# Reading a minibinder interface on a universal stress protein

The target is a nucleotide-binding universal stress protein of the UspA family, from Bacillaceae.

Target sequence: MQNIFLVPVDGSEQCLTAVDHAVEAALVSGYAIQLLNVQPRIHTQYAQTKVGKKTLESYKKETSDRILYQAEARTKGRVEVVCKTRWGIPAEEICEEARGIAVKGIFLAPRKPNKKLGSVTYKVLQKSTVPVTVIPV

Starting minibinder sequence: PSREELEERELAEAIARGLARARVSGEYISRFLDIQGHHVRILYEPRGDEFRIVVYRDGRKIHEMRAPAQ

In silico complex, binder last:
Amino acid sequence: MQNIFLVPVDGSEQCLTAVDHAVEAALVSGYAIQLLNVQPRIHTQYAQTKVGKKTLESYKKETSDRILYQAEARTKGRVEVVCKTRWGIPAEEICEEARGIAVKGIFLAPRKPNKKLGSVTYKVLQKSTVPVTVIPV
Amino acid sequence: PSREELEERELAEAIARGLARARVSGEYISRFLDIQGHHVRILYEPRGDEFRIVVYRDGRKIHEMRAPAQ
């Protein structure tokens, strides 16, 4: 299995800073990067009409792809990039992905500069079994 | 080996690595890598018990194939 850094991305400018740092680390180590976007799961108990549910899922996937491909473009082809969407609660899905592919580390950027950690960052730090690099913004 | 033969070999290896990865999760993934100076994107889309695999080279679709998901 190729060595890989995991970079969760959400479309914010802060996550692009985490991508930049991960690229520099991957260049030094010869690793690849996985960009991961987590979208909310659609619950079927109160499912929309069949048309509404399909439309929401397609819209969320299109949104996820836009976020992922914009972040991939940021790498400028300097490293190999894997793009993937997961569905669920961000911190949980990030940590499950990290375990499932045995990543070498996770790069995160909090949304608020020099302030307290956001809930996703805090939860990932609590749950991760691999190094986590938090990028100040 | 010629540059074309090296490119074909590297592409085949990249497709196989991504397929092995896609089979683990069963989920849609895309890979982006440089092969012989070209920007290559390989996507793996689940289609029932298969993956639809599409290869783009410098933004242009050059291959499409199916592979078993198992």
């Amino acid at each position: 299995m190729q060595n890989i850094f995991l970079v969760p991305v959400d479309g914010s400018e802060q996550c692009l800073t985490a991508v930049d740092h991960a690229v520099e680390a991957a260049l030094v180590s010869g690793y690849a990067i996985q960009l991961l976007n987590v979208q909310p799961r659609i619950h079927t108990q109160y499912a929309q009409t069949k048309v509404g549910k399909k439309t929401l899922e397609s819209y969320k996937k299109e949104t996820s792809d836009r976020i992922l491909y914009q972040a991939e473009a940021r790498t400028k082809g300097r490293v190999e990039v894997v793009c993937k969407t997961r569905w669920g609660i961000p911190a949980e899905e990030i940590c499950e992905e990290a375990r499932g592919i045995a990543v070498k580390g996770i790069f995160l950027a909090p949304r608020k500069p020099n302030k307290k950690l956001g809930s996703v960052t805090y939860k990932v730090l609590q749950k991760s079994t691999v190094p986590v690099t938090v990028i100040p913004v | 080996p010629s540059r074309e033969e090296l490119e074909e070999r590297e592409l085949a290896e990249a497709i196989a690595r991504g397929l092995a990865r896609a089979r683990v999760s069963g989920e849609y993934i895309s890979r982006f890598l440089d092969i012989q100076g070209h920007h290559v994107r390989i996507l793996y889309e689940p289609r029932g018990d298969e993956f639809r695999i599409v290869v783009y080279r410098d933004g242009r679709k050059i291959h499409e194939m199916r592979a078993p998901a198992q």

Every structure and binding outcome here is computed, and none is measured.

## 1. Phe32 and Ala67

The binder's Phe32, on its first strand, lies against target Tyr69, Glu72 and Cys83 and shares a backbone hydrogen bond with target Val81. Binder Ala67 makes no lasting contact. What does valine in place of both do?

The pair is predicted to diminish binding, so the starting design stays. No reliable pose emerges, and neither mutation can be blamed alone.

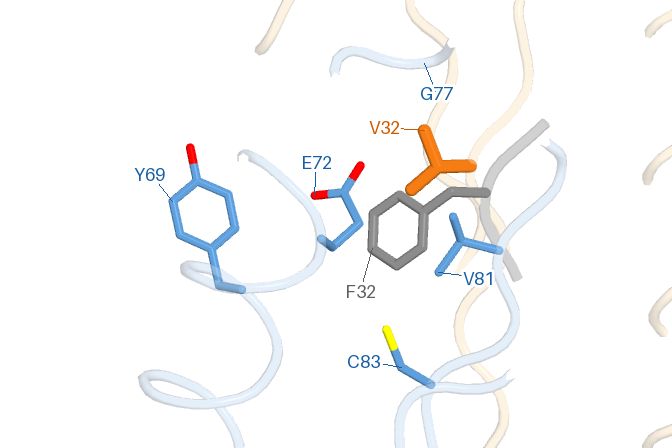
Valine (orange) in place of Phe32 (gray), with target residues including Tyr69, Glu72 and Cys83 in blue. In every panel, a dashed line is a polar contact in that particular model; the description keeps to bonds found in a majority of the models.

## 2. Tyr28 and Phe32

Binder Tyr28, in a loop, rests against target Lys61. What if glutamate in place of Tyr28 accompanies valine in place of Phe32?

This candidate is expected to be a much stronger binder and becomes the best design so far. Glu28 forms a salt bridge with Lys61, while Val32 keeps the contact with target Glu72 and the backbone bond to Val81. Binder Ile29 also gains contact with target Val82, though hydrogen bonds to target Tyr69 and Gln34 disappear. The new charge pair plausibly helps, but the mutations arrive together.

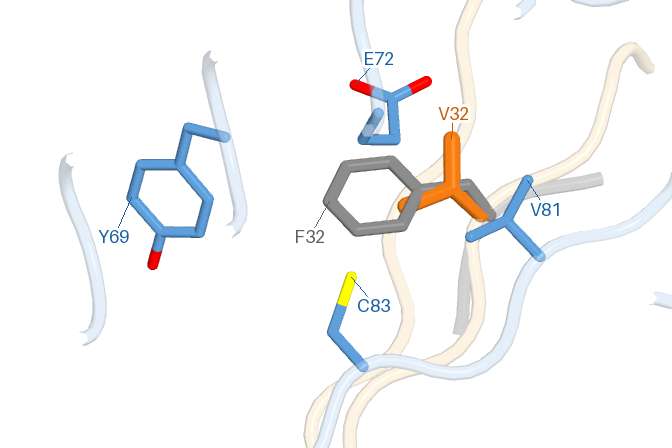
Valine in place of Phe32, with target Tyr69, Glu72, Val81 and Cys83.

## 3. His63

On the binder's fourth strand, His63 has no lasting contact with the target. How does arginine fare in its place?

It is predicted to boost binding and is carried forward with Glu28 and Val32. Arg63 makes no lasting contact either, and binder Arg17 loses its salt bridge to target Glu80, so the contacts do not explain the gain.

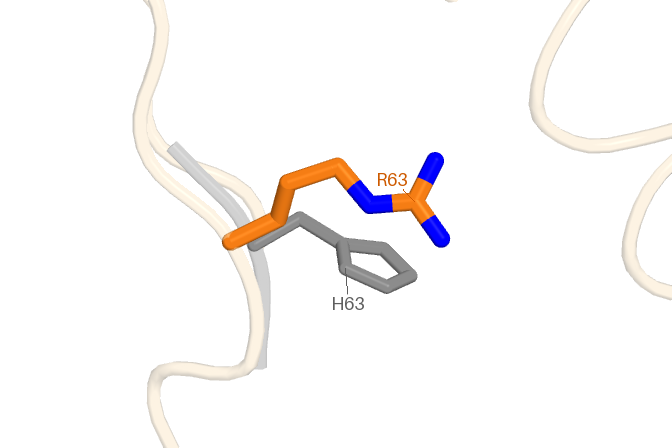
Arginine in place of His63, with no target residue close enough to draw.

## 4. Ser30

Binder Ser30 pairs its backbone with that of target Cys83. What follows from glutamine in place of Ser30?

Predicted binding is about the same, and serine stays. Gln30 makes the same hydrogen bond, probably because backbone pairing asks little of this side chain.

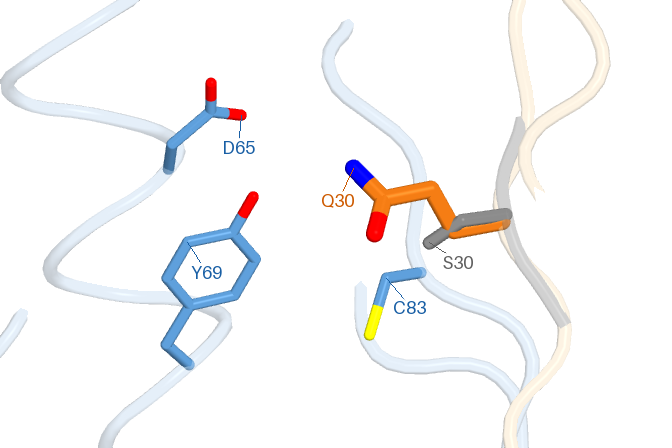
Glutamine in place of Ser30, with target Asp65, Tyr69 and Cys83.

## 5. Glu28

The binder's Glu28 holds a salt bridge with target Lys61. What about histidine in its place?

A much weaker binder is expected. His28 touches Lys61 and hydrogen-bonds to it, but a mostly neutral ring likely cannot replace a negative charge. Nearby, binder Glu27 loses a salt bridge to target Arg86, and binder Ile29 leaves target Val82.

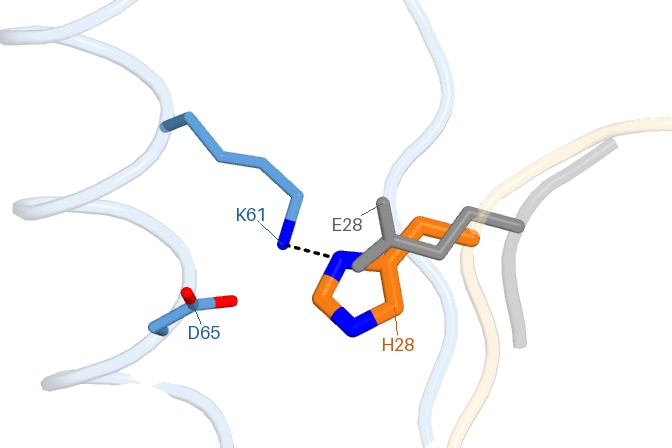
Histidine in place of Glu28, with target Lys61 and Asp65.

## 6. Leu33

Leu33, on the binder's first strand, leans on target Glu80. How does histidine in place of Leu33 compare?

It is predicted to diminish binding sharply, and the complex has no dependable pose. Leucine may fit against the carbon portion of Glu80 in a way a polar ring cannot.

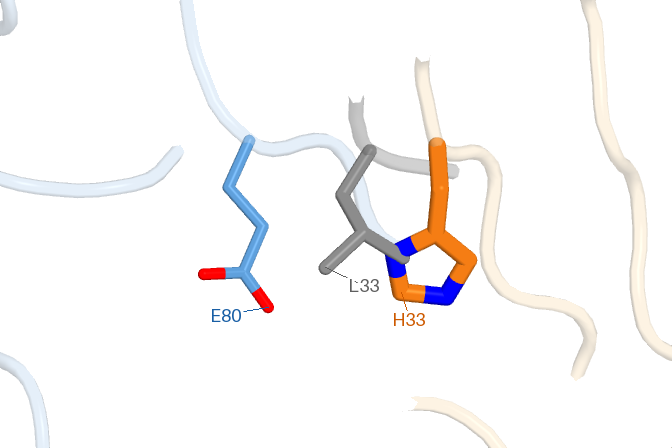
Histidine in place of Leu33, with target Glu80.

## 7. Glu8

Glu8, in the binder's first helix, has no regular partner on the target. What does reversing its charge, with arginine in its place, do?

Expected binding hardly moves, and the mutation is left behind. Arg8 also finds no partner, which probably explains the indifference.

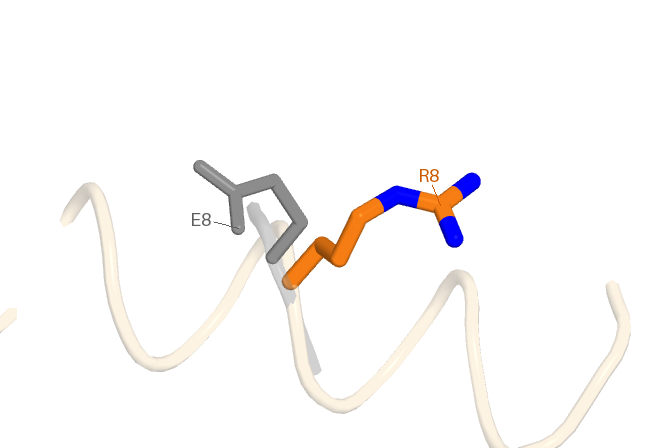
Arginine in place of Glu8, with no target residue close enough to draw.

## 8. Val32

Binder Val32 touches target Glu72 and bonds to the backbone of target Val81. What happens with tyrosine in place of Val32?

This candidate is expected to be a far weaker binder. Tyr32 reaches target Asp65, Leu68, Tyr69 and Cys83, with hydrogen bonds to Asp65 and Glu72. However, the pose shifts, the Val81 bond goes, and binder Glu28 loses its salt bridge. The large ring seems to win its contacts by pulling the strand out of position.

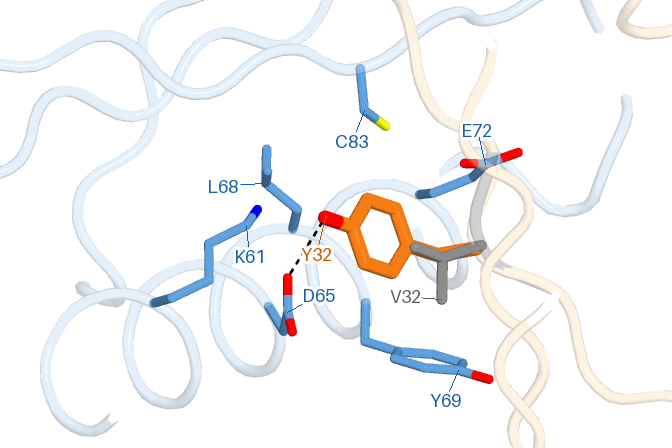
Tyrosine in place of Val32 near target Asp65, Leu68 and Tyr69, with the old binder laid onto the new pose.

## 9. Glu28 and Leu33

Binder Glu28 pairs with target Lys61, and binder Leu33 rests on target Glu80. What comes of aspartate in place of Glu28 and isoleucine in place of Leu33?

Together they are predicted to diminish binding greatly. Asp28 keeps the salt bridge, but Ile33 only grazes Glu80, and contacts with target Arg86 and Val82 are lost. Shorter reach, altered branching or both may be responsible.

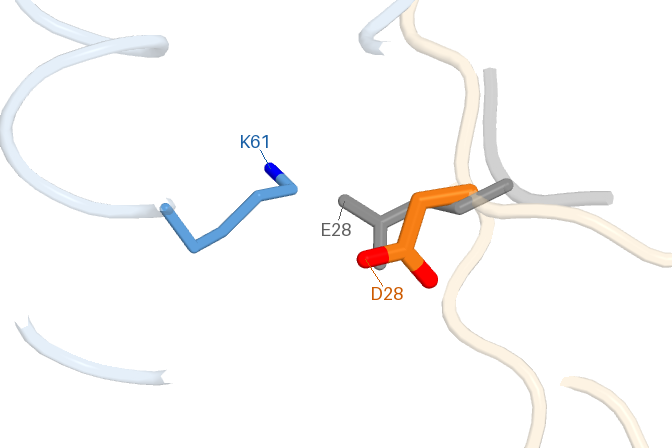
Aspartate in place of Glu28, with target Lys61.

## 10. Leu6

Leu6, in the binder's first helix, makes no persistent target contact. What is the effect of glutamate in its place?

Binding is predicted to stay level, so leucine remains. Glu6 likewise stays clear of the target, presumably leaving the interface undisturbed.

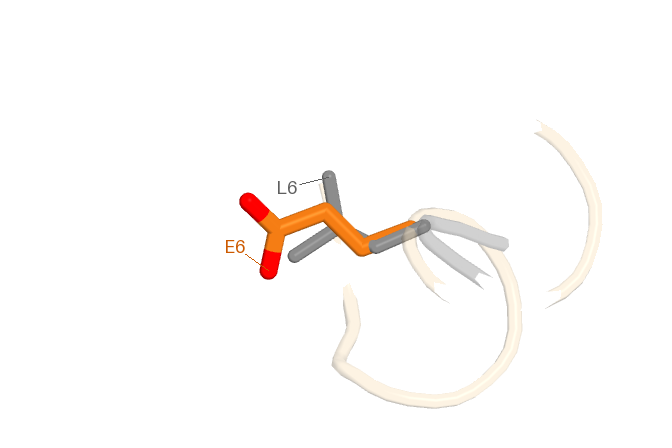
Glutamate in place of Leu6, with no target residue close enough to draw.

## 11. Arg41

In the best design so far, Arg41 on the second strand just brushes target Tyr69. How does methionine in place of Arg41 fare?

The expectation is a much weaker binder, with no trustworthy pose. So light a contact does not explain the loss, though the positive charge may matter near target Glu72, its salt-bridge partner in the second candidate.

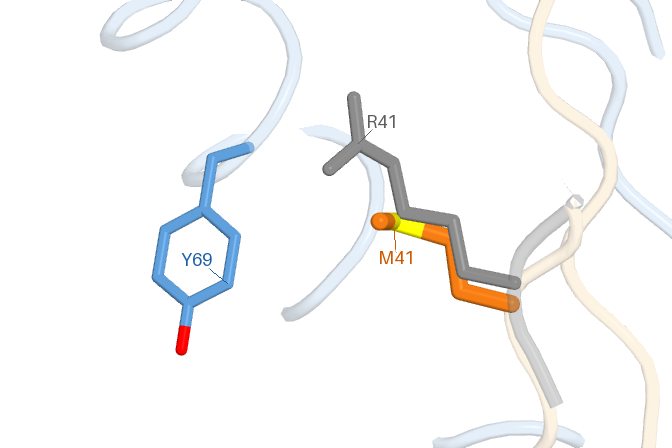
Methionine in place of Arg41, with target Tyr69.

## 12. Leu33

Binder Leu33 sits against target Glu80. What about glutamate in place of Leu33?

This mutation is predicted to diminish binding severely, and no convincing pose forms. Like charges may repel, but the similar result with histidine suggests that losing leucine's nonpolar fit also matters.

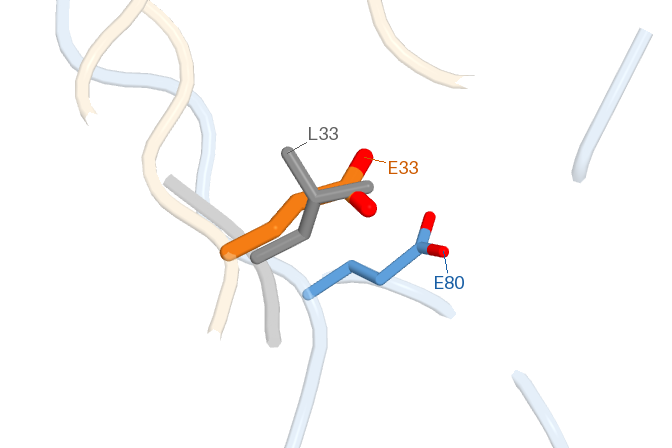
Glutamate in place of Leu33, with target Glu80.

## 13. Arg21 and Glu28

Arg21, in the binder's first helix, touches target Met1 and Val82, while binder Glu28 bridges to target Lys61. What do aspartate in place of Arg21 and isoleucine in place of Glu28 bring?

They are expected to make a weaker binder. Asp21 has no lasting contact, and Ile28 only skims target Lys61 and Lys84. Losing the charge at position 28 is a likely contributor, as with histidine there, but Asp21 may share the blame.

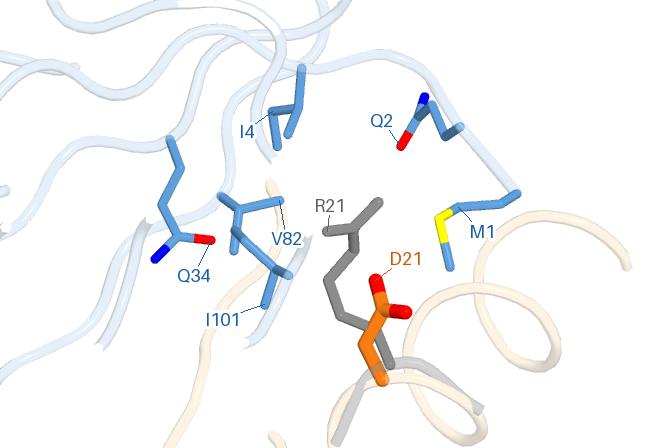
Aspartate in place of Arg21, with target residues including Met1, Val82 and Ile101.

## 14. Ser30 and Arg41

Binder Ser30 bonds to the backbone of target Cys83, and binder Arg41 lightly meets target Tyr69. What results from glutamate in place of Ser30 plus methionine in place of Arg41?

The combination is predicted to diminish binding steeply and gives no reliable pose. Met41 does that alone, so little can be inferred about Glu30.

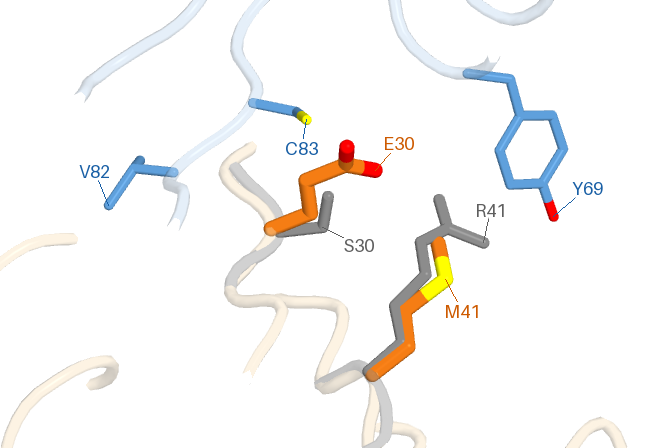
Glutamate in place of Ser30 and methionine in place of Arg41, laid onto the earlier pose beside target Tyr69, Val82 and Cys83.

## 15. Glu27 and Val32

The binder's loop residue Glu27 forms salt bridges with target Lys84 and Arg86, close to the like-charged Glu97. Binder Val32 meets target Glu72 and Val81. How do aspartate in place of Glu27 and methionine in place of Val32 compare?

A far weaker binder is expected. Asp27 holds only Lys84, while Met32 spreads over target Asp65, Leu68, Tyr69 and Glu72 and gives up the Val81 backbone bond. The resemblance to Tyr32 suggests excess bulk, although neither mutation is isolated.

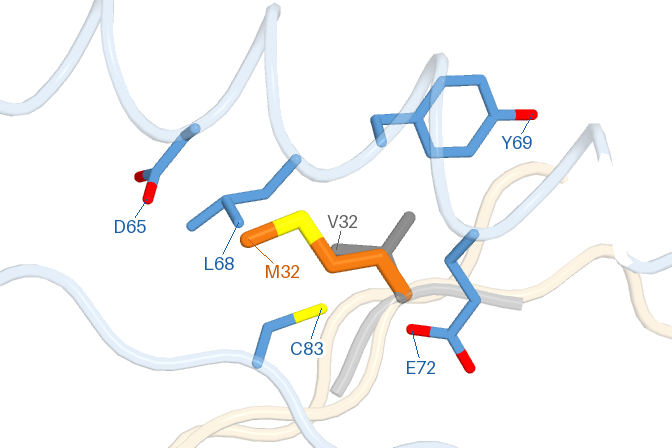
Methionine in place of Val32 near target Leu68, Tyr69 and Glu72, with the old binder laid onto the new pose.

## 16. Arg21

Binder Arg21 lies against target Met1 and Val82. What does phenylalanine in its place do?

Predicted binding is essentially unchanged, and arginine stays. Phe21 contacts target Val82 and Ile101, so a nonpolar ring can apparently stand in for arginine's carbon chain.

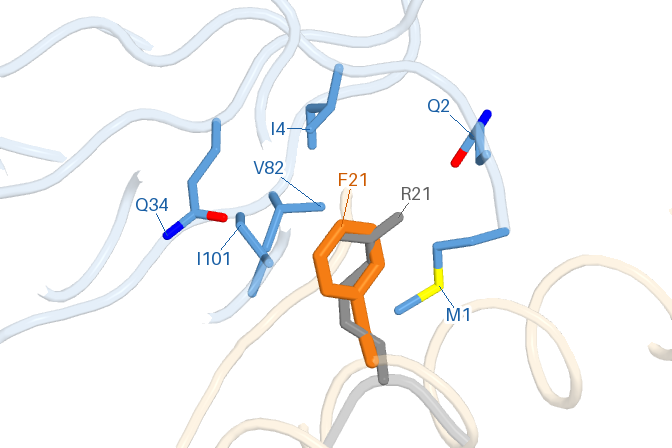
Phenylalanine in place of Arg21, with target residues including Met1, Val82 and Ile101.

## 17. Val32

Binder Val32 rests on target Glu72 while bonding to target Val81. What about similarly shaped threonine in its place?

It is predicted to diminish binding. Thr32 keeps both contacts and adds a hydrogen bond to Glu72, so the contacts offer no clear cause. Shielding a hydroxyl from water may cost more than that bond repays.

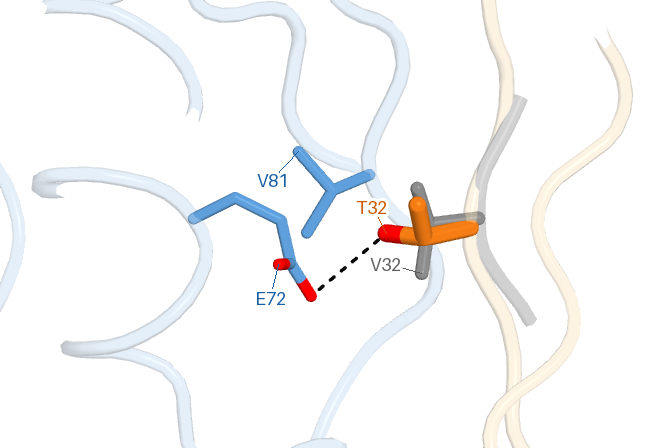
Threonine in place of Val32, with target Glu72 and Val81.

## 18. Arg21

Binder Arg21 still meets target Met1 and Val82. How does methionine in place of Arg21 fare?

This candidate is expected to bind about equally well and is not carried forward. Met21 keeps the Val82 contact, again suggesting that this position needs no positive charge.

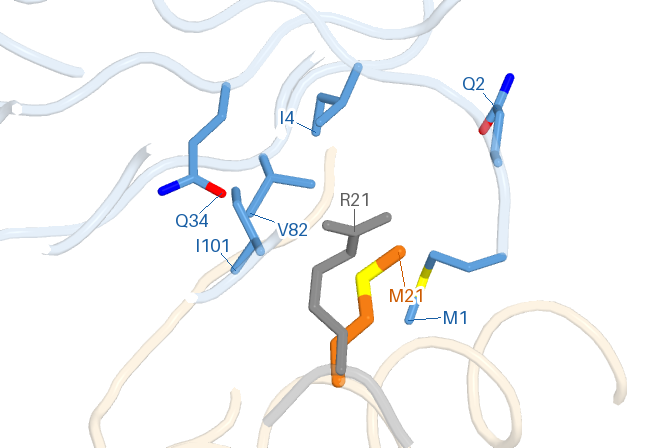
Methionine in place of Arg21, with target residues including Met1, Val82 and Ile101.

## 19. Arg31

Arg31, on the binder's first strand, forms a salt bridge with target Glu80. What happens with valine in place of Arg31?

It is predicted to boost binding greatly and is kept. Val31 settles against Glu80, and binder Arg17 regains its salt bridge to that residue. Valine favors strands, so it may steady the paired segment while Arg17 supplies the charge.

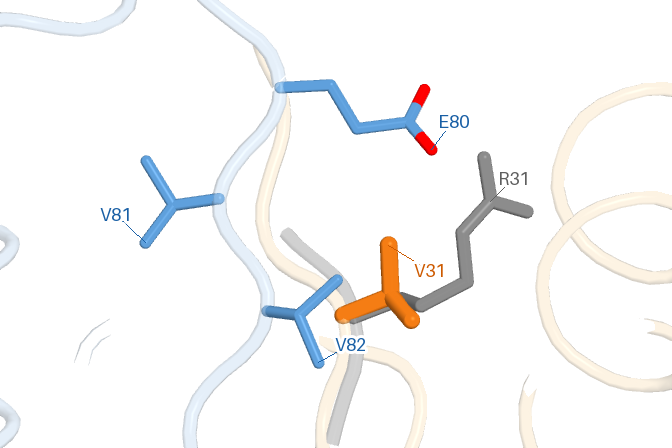
Valine in place of Arg31, with target Glu80, Val81 and Val82.

## What this target wants

The best design overall carries Glu28, Val31, Val32 and Arg63. Its interface is confidently modelled, and it is expected to be a much stronger binder than the start.

Final sequence: PSREELEERELAEAIARGLARARVSGEEISVVLDIQGHHVRILYEPRGDEFRIVVYRDGRKIREMRAPAQ

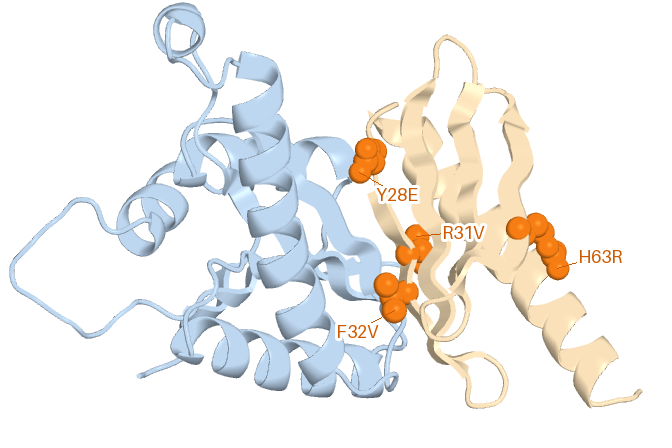
The final complex, with the target pale blue, the binder pale orange and side chains that differ from the start as orange spheres.

The predictions favor a binder strand whose backbone pairs with target Cys83 and Val81 through positions 30 and 32. Position 30 accepts serine or glutamine, while 32 does best with small, nonpolar valine. Around target Glu80, they favor binder Val31 and Leu33, with the salt bridge coming from Arg17.

In the binder's loop, they favor glutamate at 28 for target Lys61, and the best design retains Glu27 for target Lys84 and Ile29 against target Val82 and Lys84. Binder Arg41 is worth keeping despite its modest contact with target Tyr69, and Arg63 is favored for reasons the contacts do not reveal. Position 21 tolerates arginine, phenylalanine or methionine.

The predictions argue against bulky or polar side chains at binder position 32, histidine or glutamate at 33, and removing the charge at 28 or 41.